Recognizing a β-strand on a NUDIX hydrolase

A protein that binds along an exposed β-strand must replace the hydrogen bonds that the strand makes with water, while accommodating the side chains on both of its faces. On this NUDIX family hydrolase from Bacillota, those side chains mix aromatic, aliphatic and charged groups. All structures and binding outcomes described here are computed, not measured.

The target sequence is: MEKTVNKNYVYQGRIIKVRNDDALAENGNPCKREIVEHRGGAAILAVEEKKFVYLVRQYRYAYEKELLEIPAGKIEENENPYDTAIRELEEELGLKADKIEPFGEVYPTPGYCNEIIRLYLAEKFVRTHTHFDDDEYLESFKLTLDEAIKMIMDGTIKDSKTIVALLKYKEMQKG

The starting design, a 63-residue minibinder, is: RRRRVRVIFDLSDLEDPDDGAEFIREFVEALEERQEQGGSLSPAEAEDFFRDFLADFRRRRAQ

Folding the sequences together gives this model.
């Protein structure tokens, strides 16, 4: 087990904090450990009739492209992840669920970032249907589960939490 | 982030599940090109554009 000697913050931003820690390796030798701190979030897979899934198109600045993802967002102050997932499902897809189920956790970048994404599954929800003439829109897609899995297999879907949620649900159906 | 409404483009009627990725790639390219030429689409305009594009895609794949 490695031991932290000093936590040395080298950047503290709105979204992440970066440390370059003084640490001791397992053999007791001094070393440096680069760590990104991130509060993490909640993500939610919405499944209709055990067959259809919903993905949003999300711009990811770090990749300079849009990715296909399940709805997700950061946990706000004084908000538990369960409520975050319900809120994000409604905000990003206009789907209202009164009850959702925990669906595991993902450590997306364990080599240097302590982010945890908590997954949820919604199988009962209703559509809230409103838009206004001058609104902007987010592109979202309703797909069959089979279509989404094909997109994982051919590399169209690259987002790790989305891949995990979809494949986990598919495996659960096998029973 | 900006307030935006959700437009859900329903692809679940594609006969071949392998067509989803191709459809999304082609549709997204067409949508971007349309917006470069004619400016941003409203939600209703995006829904109309999707419907027309899907119908054309299905005709091409039915042959």
């Amino acid at each position: 087990m490695e031991k932290t000697v000093n936590k040395n913050y080298v950047y503290q931003g709105r979204i992440i904090k970066v440390r370059n820690d003084d640490a001791l390796a397992e053999n007791g030798n001094p070393c440096k450990r680069e760590i990104v701190e991130h509060r993490g979030g909640a993500a939610i897979l919405a499944v209709e009739e055990k067959k259809f899934v919903y993905l949003v198109r999300q711009y990811r600045y770090a990749y300079e492209k849009e990715l296909l993802e399940i709805p997700a967002g950061k946990i706000e102050e004084n908000e538990n992840p369960y409520d975050t997932a319900i809120r994000e499902l409604e905000e990003e897809l206009g789907l209202k669920a009164d009850k959702i189920e925990p669906f595991g956790e993902v450590y997306p970048t364990p080599g240097y970032c302590n982010e945890i994404i908590r997954l949820y599954l919604a199988e009962k929800f209703v559509r809230t249907h409103t838009h206004f003439d001058d609104d902007e829109y987010l592109e979202s897609f309703k797909l069959t589960l089979d279509e989404a899995i094909k997109m994982i297999m051919d590399g169209t879907i690259k987002d790790s939490k989305t891949i995990v949620a979809l494949l986990k649900y598919k495996e659960m159906q096998k029973g | 982030r900006r307030r935006r409404v959700r437009v859900i483009f329903d692809l679940s009627d594609l006969e071949d599940p392998d067509d989803g990725a191709e459809f999304i790639r082609e549709f997204v390219e067409a949508l971007e090109e349309r917006q470069e030429q004619g400016g941003s689409l409203s939600p209703a305009e995006a829904e109309d554009f999707f419907r027309d594009f899907l119908a054309d895609f299905r005709r091409r794949r039915a042959q």

The binder pairs its strand, R4 to D10, with target residues E136 to K142 and sets two helices alongside. Each mutant is made from the working design, the best so far, and compared with it. Replacements are always in the binder, and the residues they contact belong to the target.

The first mutant combines D18A and S42T. Binder D18, in the first helix, forms a salt bridge with K150, while loop residue S42 grazes D133, D135 and Y137. The variant is predicted to bind better and becomes the working design. A18 still touches K150, T42 has no steady partner, and binder S12 gains a backbone hydrogen bond to K142. The salt bridge appears dispensable, perhaps because exposed charges are already well solvated, but neither replacement can be credited alone.

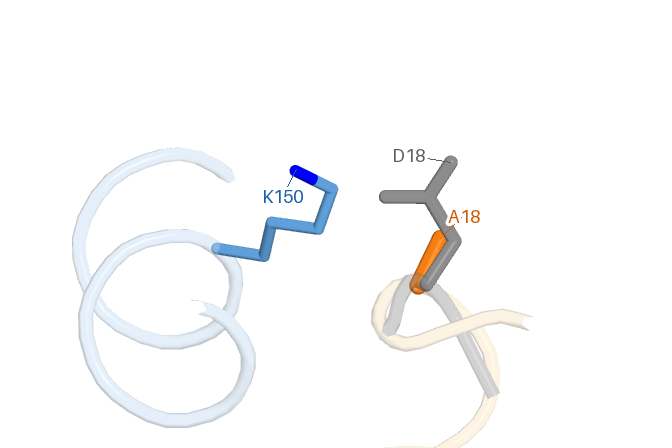
D18A beside target K150, with the old side chain in gray, the new one in orange and target residues in blue. Dashes in these pictures mark polar contacts in a single prediction; some don't hold up in repeat predictions, and the text doesn't count them.

L11V shortens a loop residue just past the strand, where leucine touches F141 and L143 and bonds to the K142 backbone. The predicted effect is a gain, and V11 is carried forward. Valine gives up F141 but keeps the rest, while binder A21 reaches M151 and binder R6 bonds to the R57 backbone. The smaller side chain may let neighboring parts settle closer.

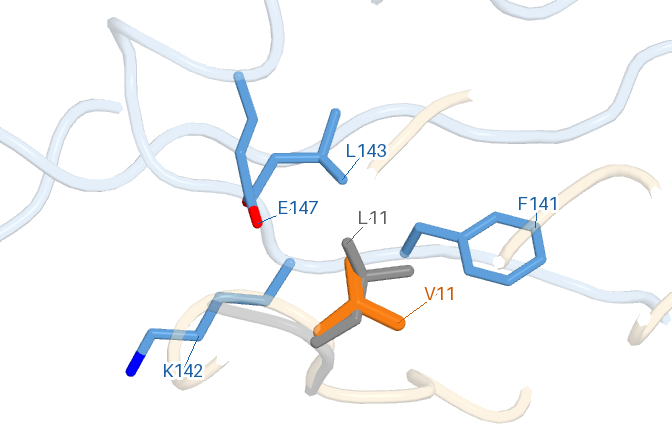
L11V with target F141, K142, L143 and E147.

V5A trims a strand residue that rests against H131, D135 and Y137 and pairs with the backbone of E136 and L138. Binding probably deteriorates sharply. Alanine preserves the backbone bonds but loses the side-chain contacts, and binder R3 loses its salt bridge to D135. Valine's branched side chain seems to anchor this end of the strand.

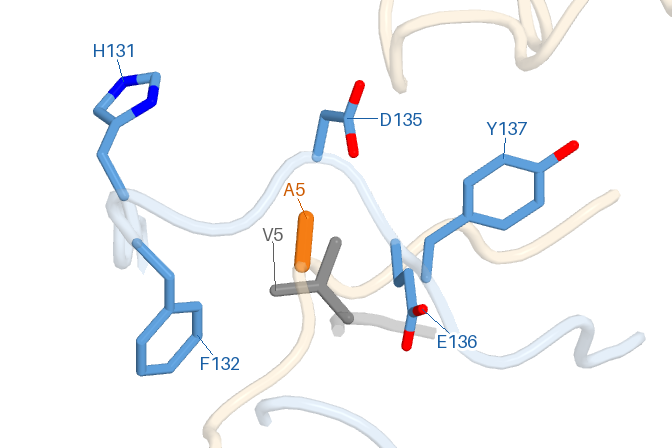
V5A with target H131, D135, E136 and Y137.

R1H and I8E come together. Terminal R1 has no steady partner, whereas strand residue I8 lies against Y54, L93 and K142. Predicted affinity stands far below that of the working design. H1 only brushes D133 and D135, and E8 trades L93 for a salt bridge with R127. A carboxylate beside a nonpolar patch is a plausible cost, although the replacements are not separated.

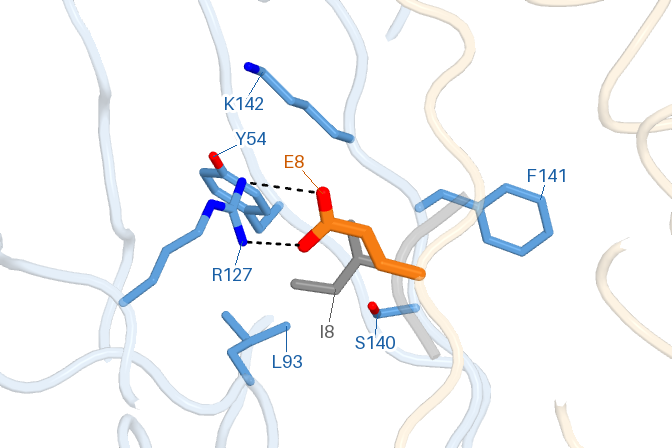
I8E with target Y54, L93, R127 and K142.

F9L is paired with A21V. Strand residue F9 contacts E139 and F141 and bonds to the backbone of S140 and K142, while A21, in the first helix, meets M151 and T156. This mutant is dropped, with far weaker binding predicted. No reliable complex emerges, so lost aromatic surface and crowding by valine both remain conjectures.

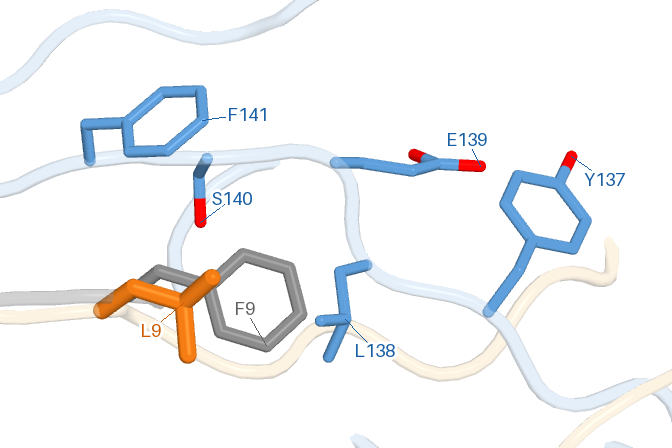
F9L with target E139, S140 and F141.

E32D and Q35K alter the first helix, where E32 forms a salt bridge with R57 and Q35 lightly touches Y137. The computed verdict is a large loss. D32 keeps the bridge but sits near the like charge of E139, while K35 pairs with E139 but approaches R57. With opposite target charges so close together, each attraction may bring a repulsion.

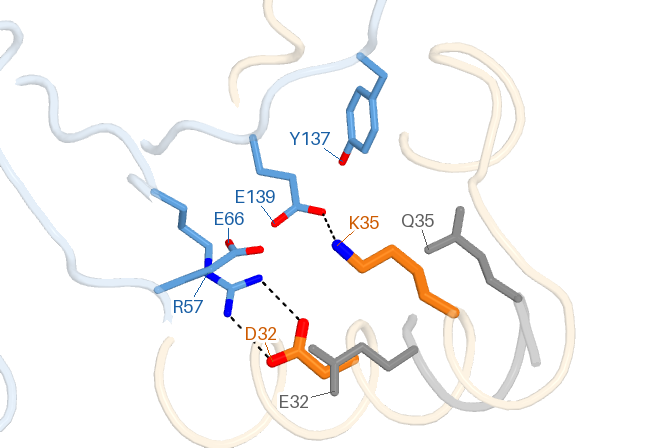
Q35K and E32D with target R57, Y137 and E139.

P17A and L31I also fall in the first helix. P17 rests against D146, E147 and K150, and L31 against Y137 and E139. Binding probably weakens greatly. A17 retains proline's partners, I31 keeps only Y137, and the distant salt bridge from binder R3 to D135 disappears. The modest local changes do not explain so large an effect.

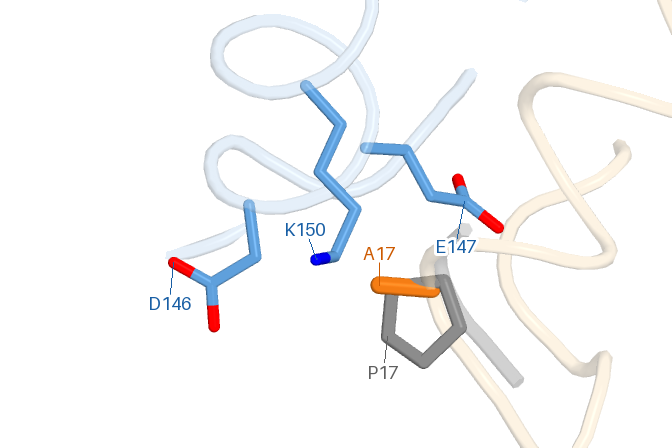
P17A with target D146, E147 and K150.

R6I replaces a strand arginine that touches V56, E92, L138 and S140 and hydrogen-bonds to the backbone of R57 and E139. Expected affinity falls well below the working design's. Isoleucine reaches only E92 and L93, and the binder's N-terminal arginines lose contacts with D135 and E136. Arginine's reach and hydrogen-bond donors probably both matter.

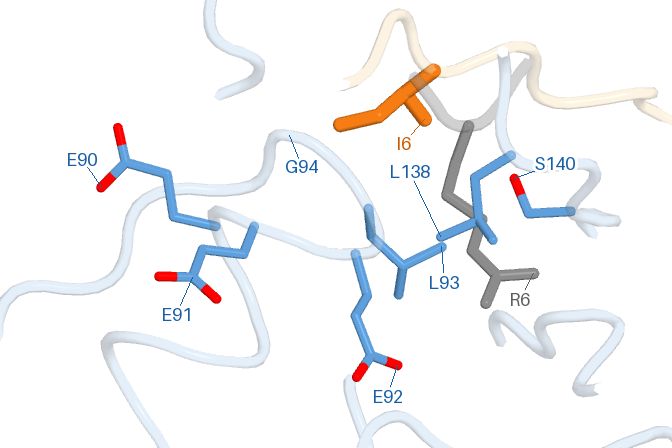
R6I with target E92, L93, L138 and S140.

V28M accompanies L31I in another mutant. In the first helix, V28 touches R57, and L31 touches Y137 and E139. The variant is predicted to bind much worse and is set aside. Methionine extends to L68 and F141 and I31 loses E139, while binder S12 loses its backbone bond and binder A21 leaves T156. The longer side chain may shift the helix, but the pairing leaves that uncertain.

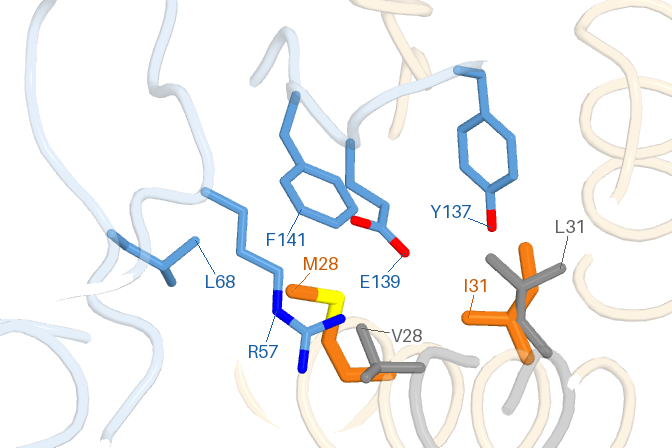
V28M and L31I with target R57, L68, Y137, E139 and F141.

L31I is then made alone, at the leucine facing Y137 and E139. The prediction is essentially no change, and the working design keeps leucine. Isoleucine holds Y137 and releases E139, suggesting that this contact with E139 contributes little. L31I by itself therefore does not account for the losses in the pairs containing it.

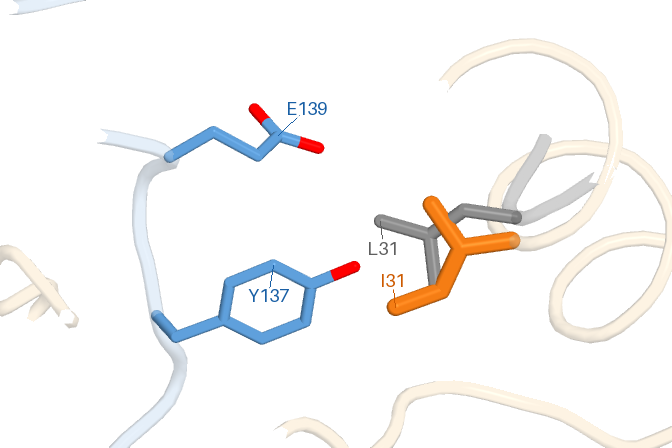
L31I with target Y137 and E139.

E32D alone shortens the helix side chain that pairs with R57. Binding probably suffers severely. The salt bridge survives, but aspartate again lies near E139, and binder A21 loses T156. Glutamate's extra methylene may let its charge reach R57 while avoiding repulsion. This replacement could suffice to explain the earlier result with Q35K.

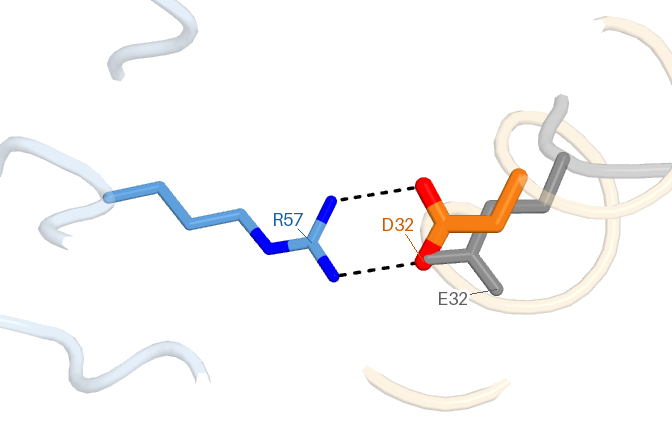
E32D with target R57.

R6I and Q35K together replace the arginine bonded to the backbone of R57 and E139 and the glutamine grazing Y137. Modelled affinity lies far beneath that of the working design. I6 again meets only E92 and L93, and K35 forms a salt bridge with E139. That new ion pair does not appear to compensate for the missing arginine.

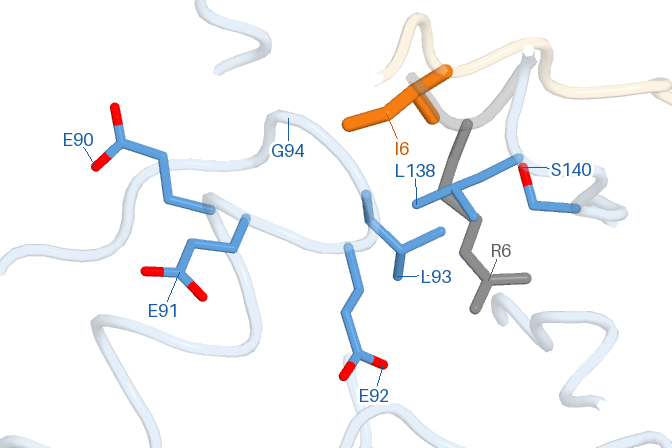
R6I with target E92, L93, L138 and S140.

R3V and R6G replace two arginines. Loop residue R3 touches F132, pairs with D135 and bonds to the E136 backbone, while R6 spans V56, E92, L138 and S140. The mutant is discarded, as much poorer binding is predicted. V3 moves to E90, E91 and H129, G6 only skims Y137 and L138, and binder V5 loses its backbone bond to E136. The strand's end seems to peel away, with either replacement a possible cause.

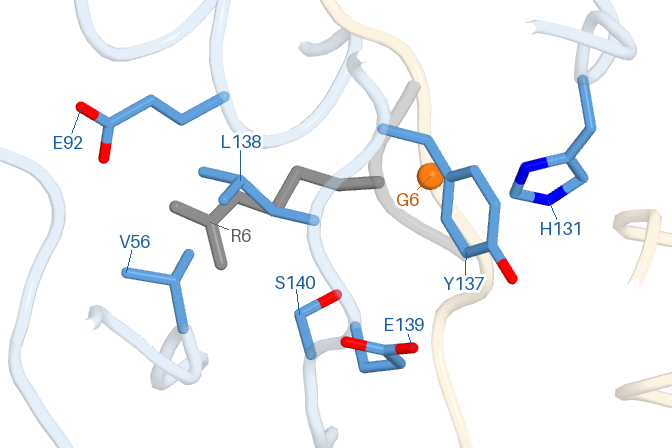
R6G with target V56, E92, Y137 and L138.

V11I is combined with P17E. Loop residue V11 touches L143 and bonds to K142, and P17 lies against D146, E147 and K150. The computed outcome is a loss, though not a drastic one. I11 keeps valine's contacts, but E17 has no steady partner, and binder D19 comes near the like charge of E147. The acidic target helix may repel the new glutamate, although a contribution from I11 cannot be excluded.

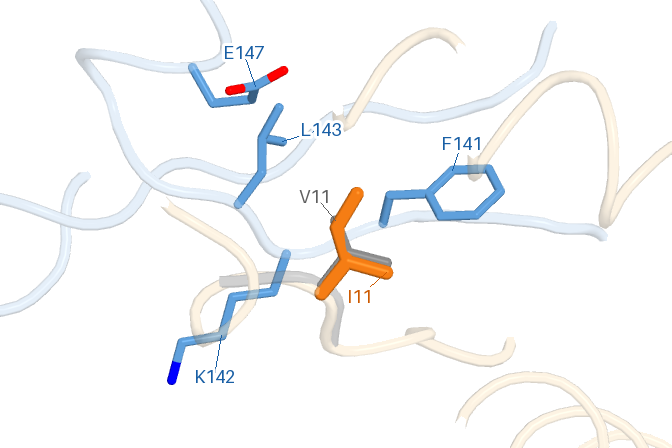
V11I with target F141, K142, L143 and E147.

P17A alone removes the ring that meets D146, E147 and K150. Binding probably persists about unchanged, and proline stays. Alanine keeps the same partners, so a small neutral residue seems sufficient. P17A and L31I are thus each tolerated singly, yet are predicted to be very costly together.

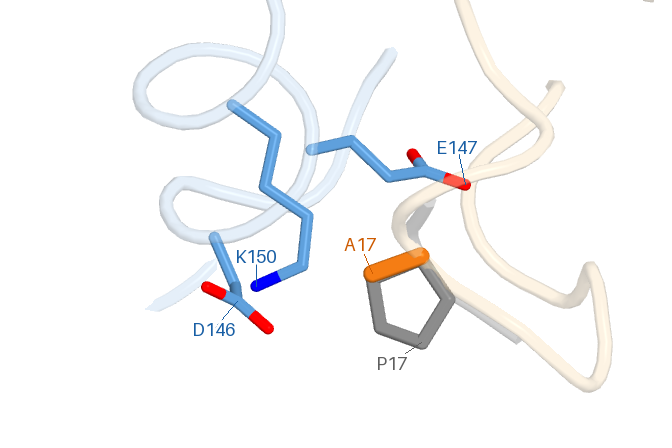
P17A with target D146, E147 and K150.

F27N and L31F change first-helix residues that contact F141 and the Y137–E139 pair, respectively. Predicted affinity sits far under the working design's. The complex cannot be modelled with confidence. Asparagine removes nonpolar surface and phenylalanine adds bulk, and either could disturb the interface or the binder's own fold.

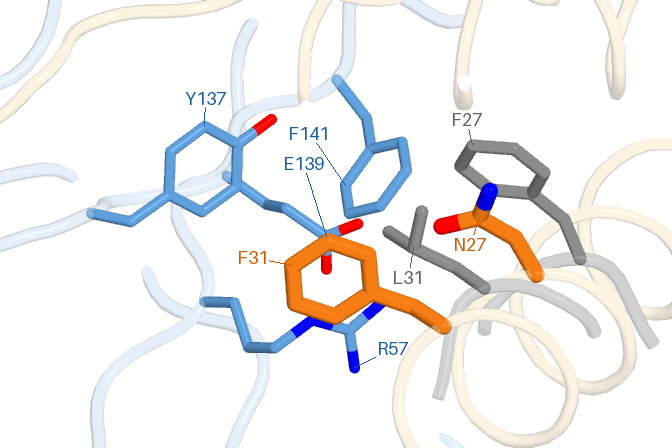
F27N and L31F with target Y137, E139 and F141.

F9E puts a charge in place of the strand's aromatic ring, which contacts E139 and F141. The variant is rejected, with a steep drop in predicted binding. No dependable bound arrangement is found. Glutamate would set a carboxylate near E139 and uncover F141. Since the mutant carrying F9L also fares badly, the ring itself may be important.

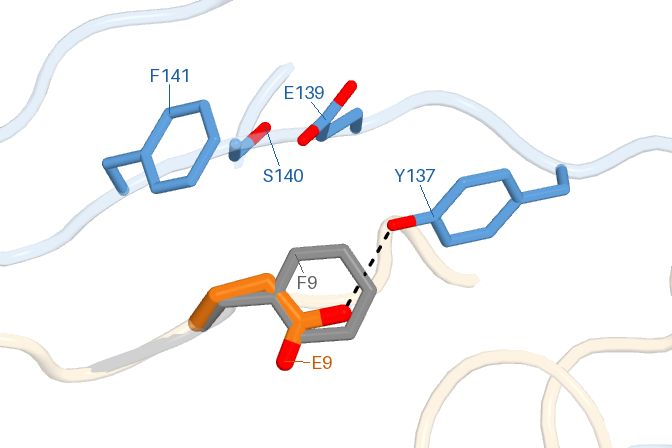
F9E with target Y137, E139 and F141.

V5P is paired with L31I. V5 contacts H131, D135 and Y137 and bonds to E136 and L138, while L31 meets Y137 and E139. The prediction is a heavy loss. P5 merely brushes L138, without its backbone bonds, and I31 only grazes leucine's partners. Proline has no amide hydrogen to donate and probably breaks the strand pairing, though L31I may add to the cost.

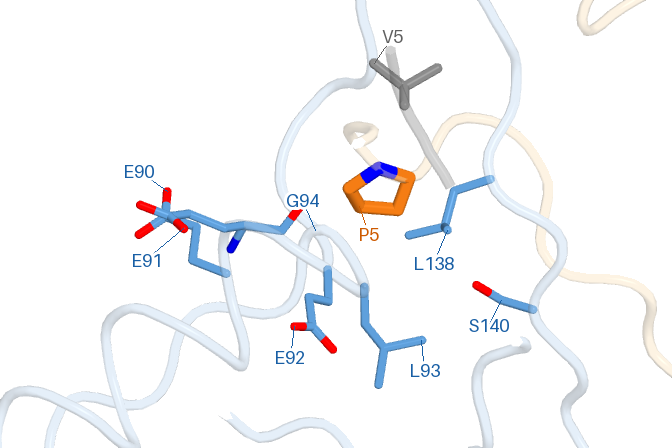
V5P with target E92, L93, L138 and S140.

The best design overall carries L11V, D18A and S42T and is predicted, with a confidently modelled interface, to bind far better than the start. Its sequence is: RRRRVRVIFDVSDLEDPADGAEFIREFVEALEERQEQGGSLTPAEAEDFFRDFLADFRRRRAQ

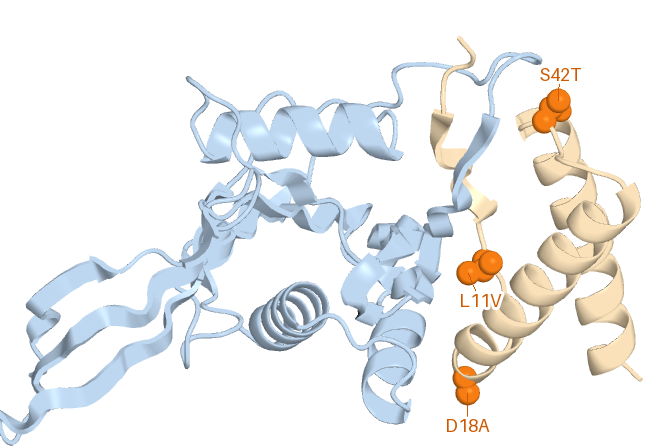
The final complex, with the target in pale blue, the binder in pale orange and side chains that differ from the start as orange spheres.

For this target, the predictions favor a binder strand that pairs without interruption along E136 to K142. They favor valine at binder position 5 against H131 and Y137, arginine at 6 to reach the target backbone, and phenylalanine at 9 against F141. Beyond the strand, compact valine is preferred to leucine at 11, and glutamate to aspartate at 32 opposite R57. Small neutral residues suit 17 and 18, and either leucine or isoleucine fits 31. With less certainty, since these positions change only in pairs, the predictions support keeping R3, I8, A21, F27 and V28.

They disfavor truncation or proline at 5, loss of the arginine at 6 and acid at 9, and probably acid at 8 and 17 too. New salt bridges and extra contacts do not guarantee better predicted binding, and replacements tolerated singly still need checking in combination.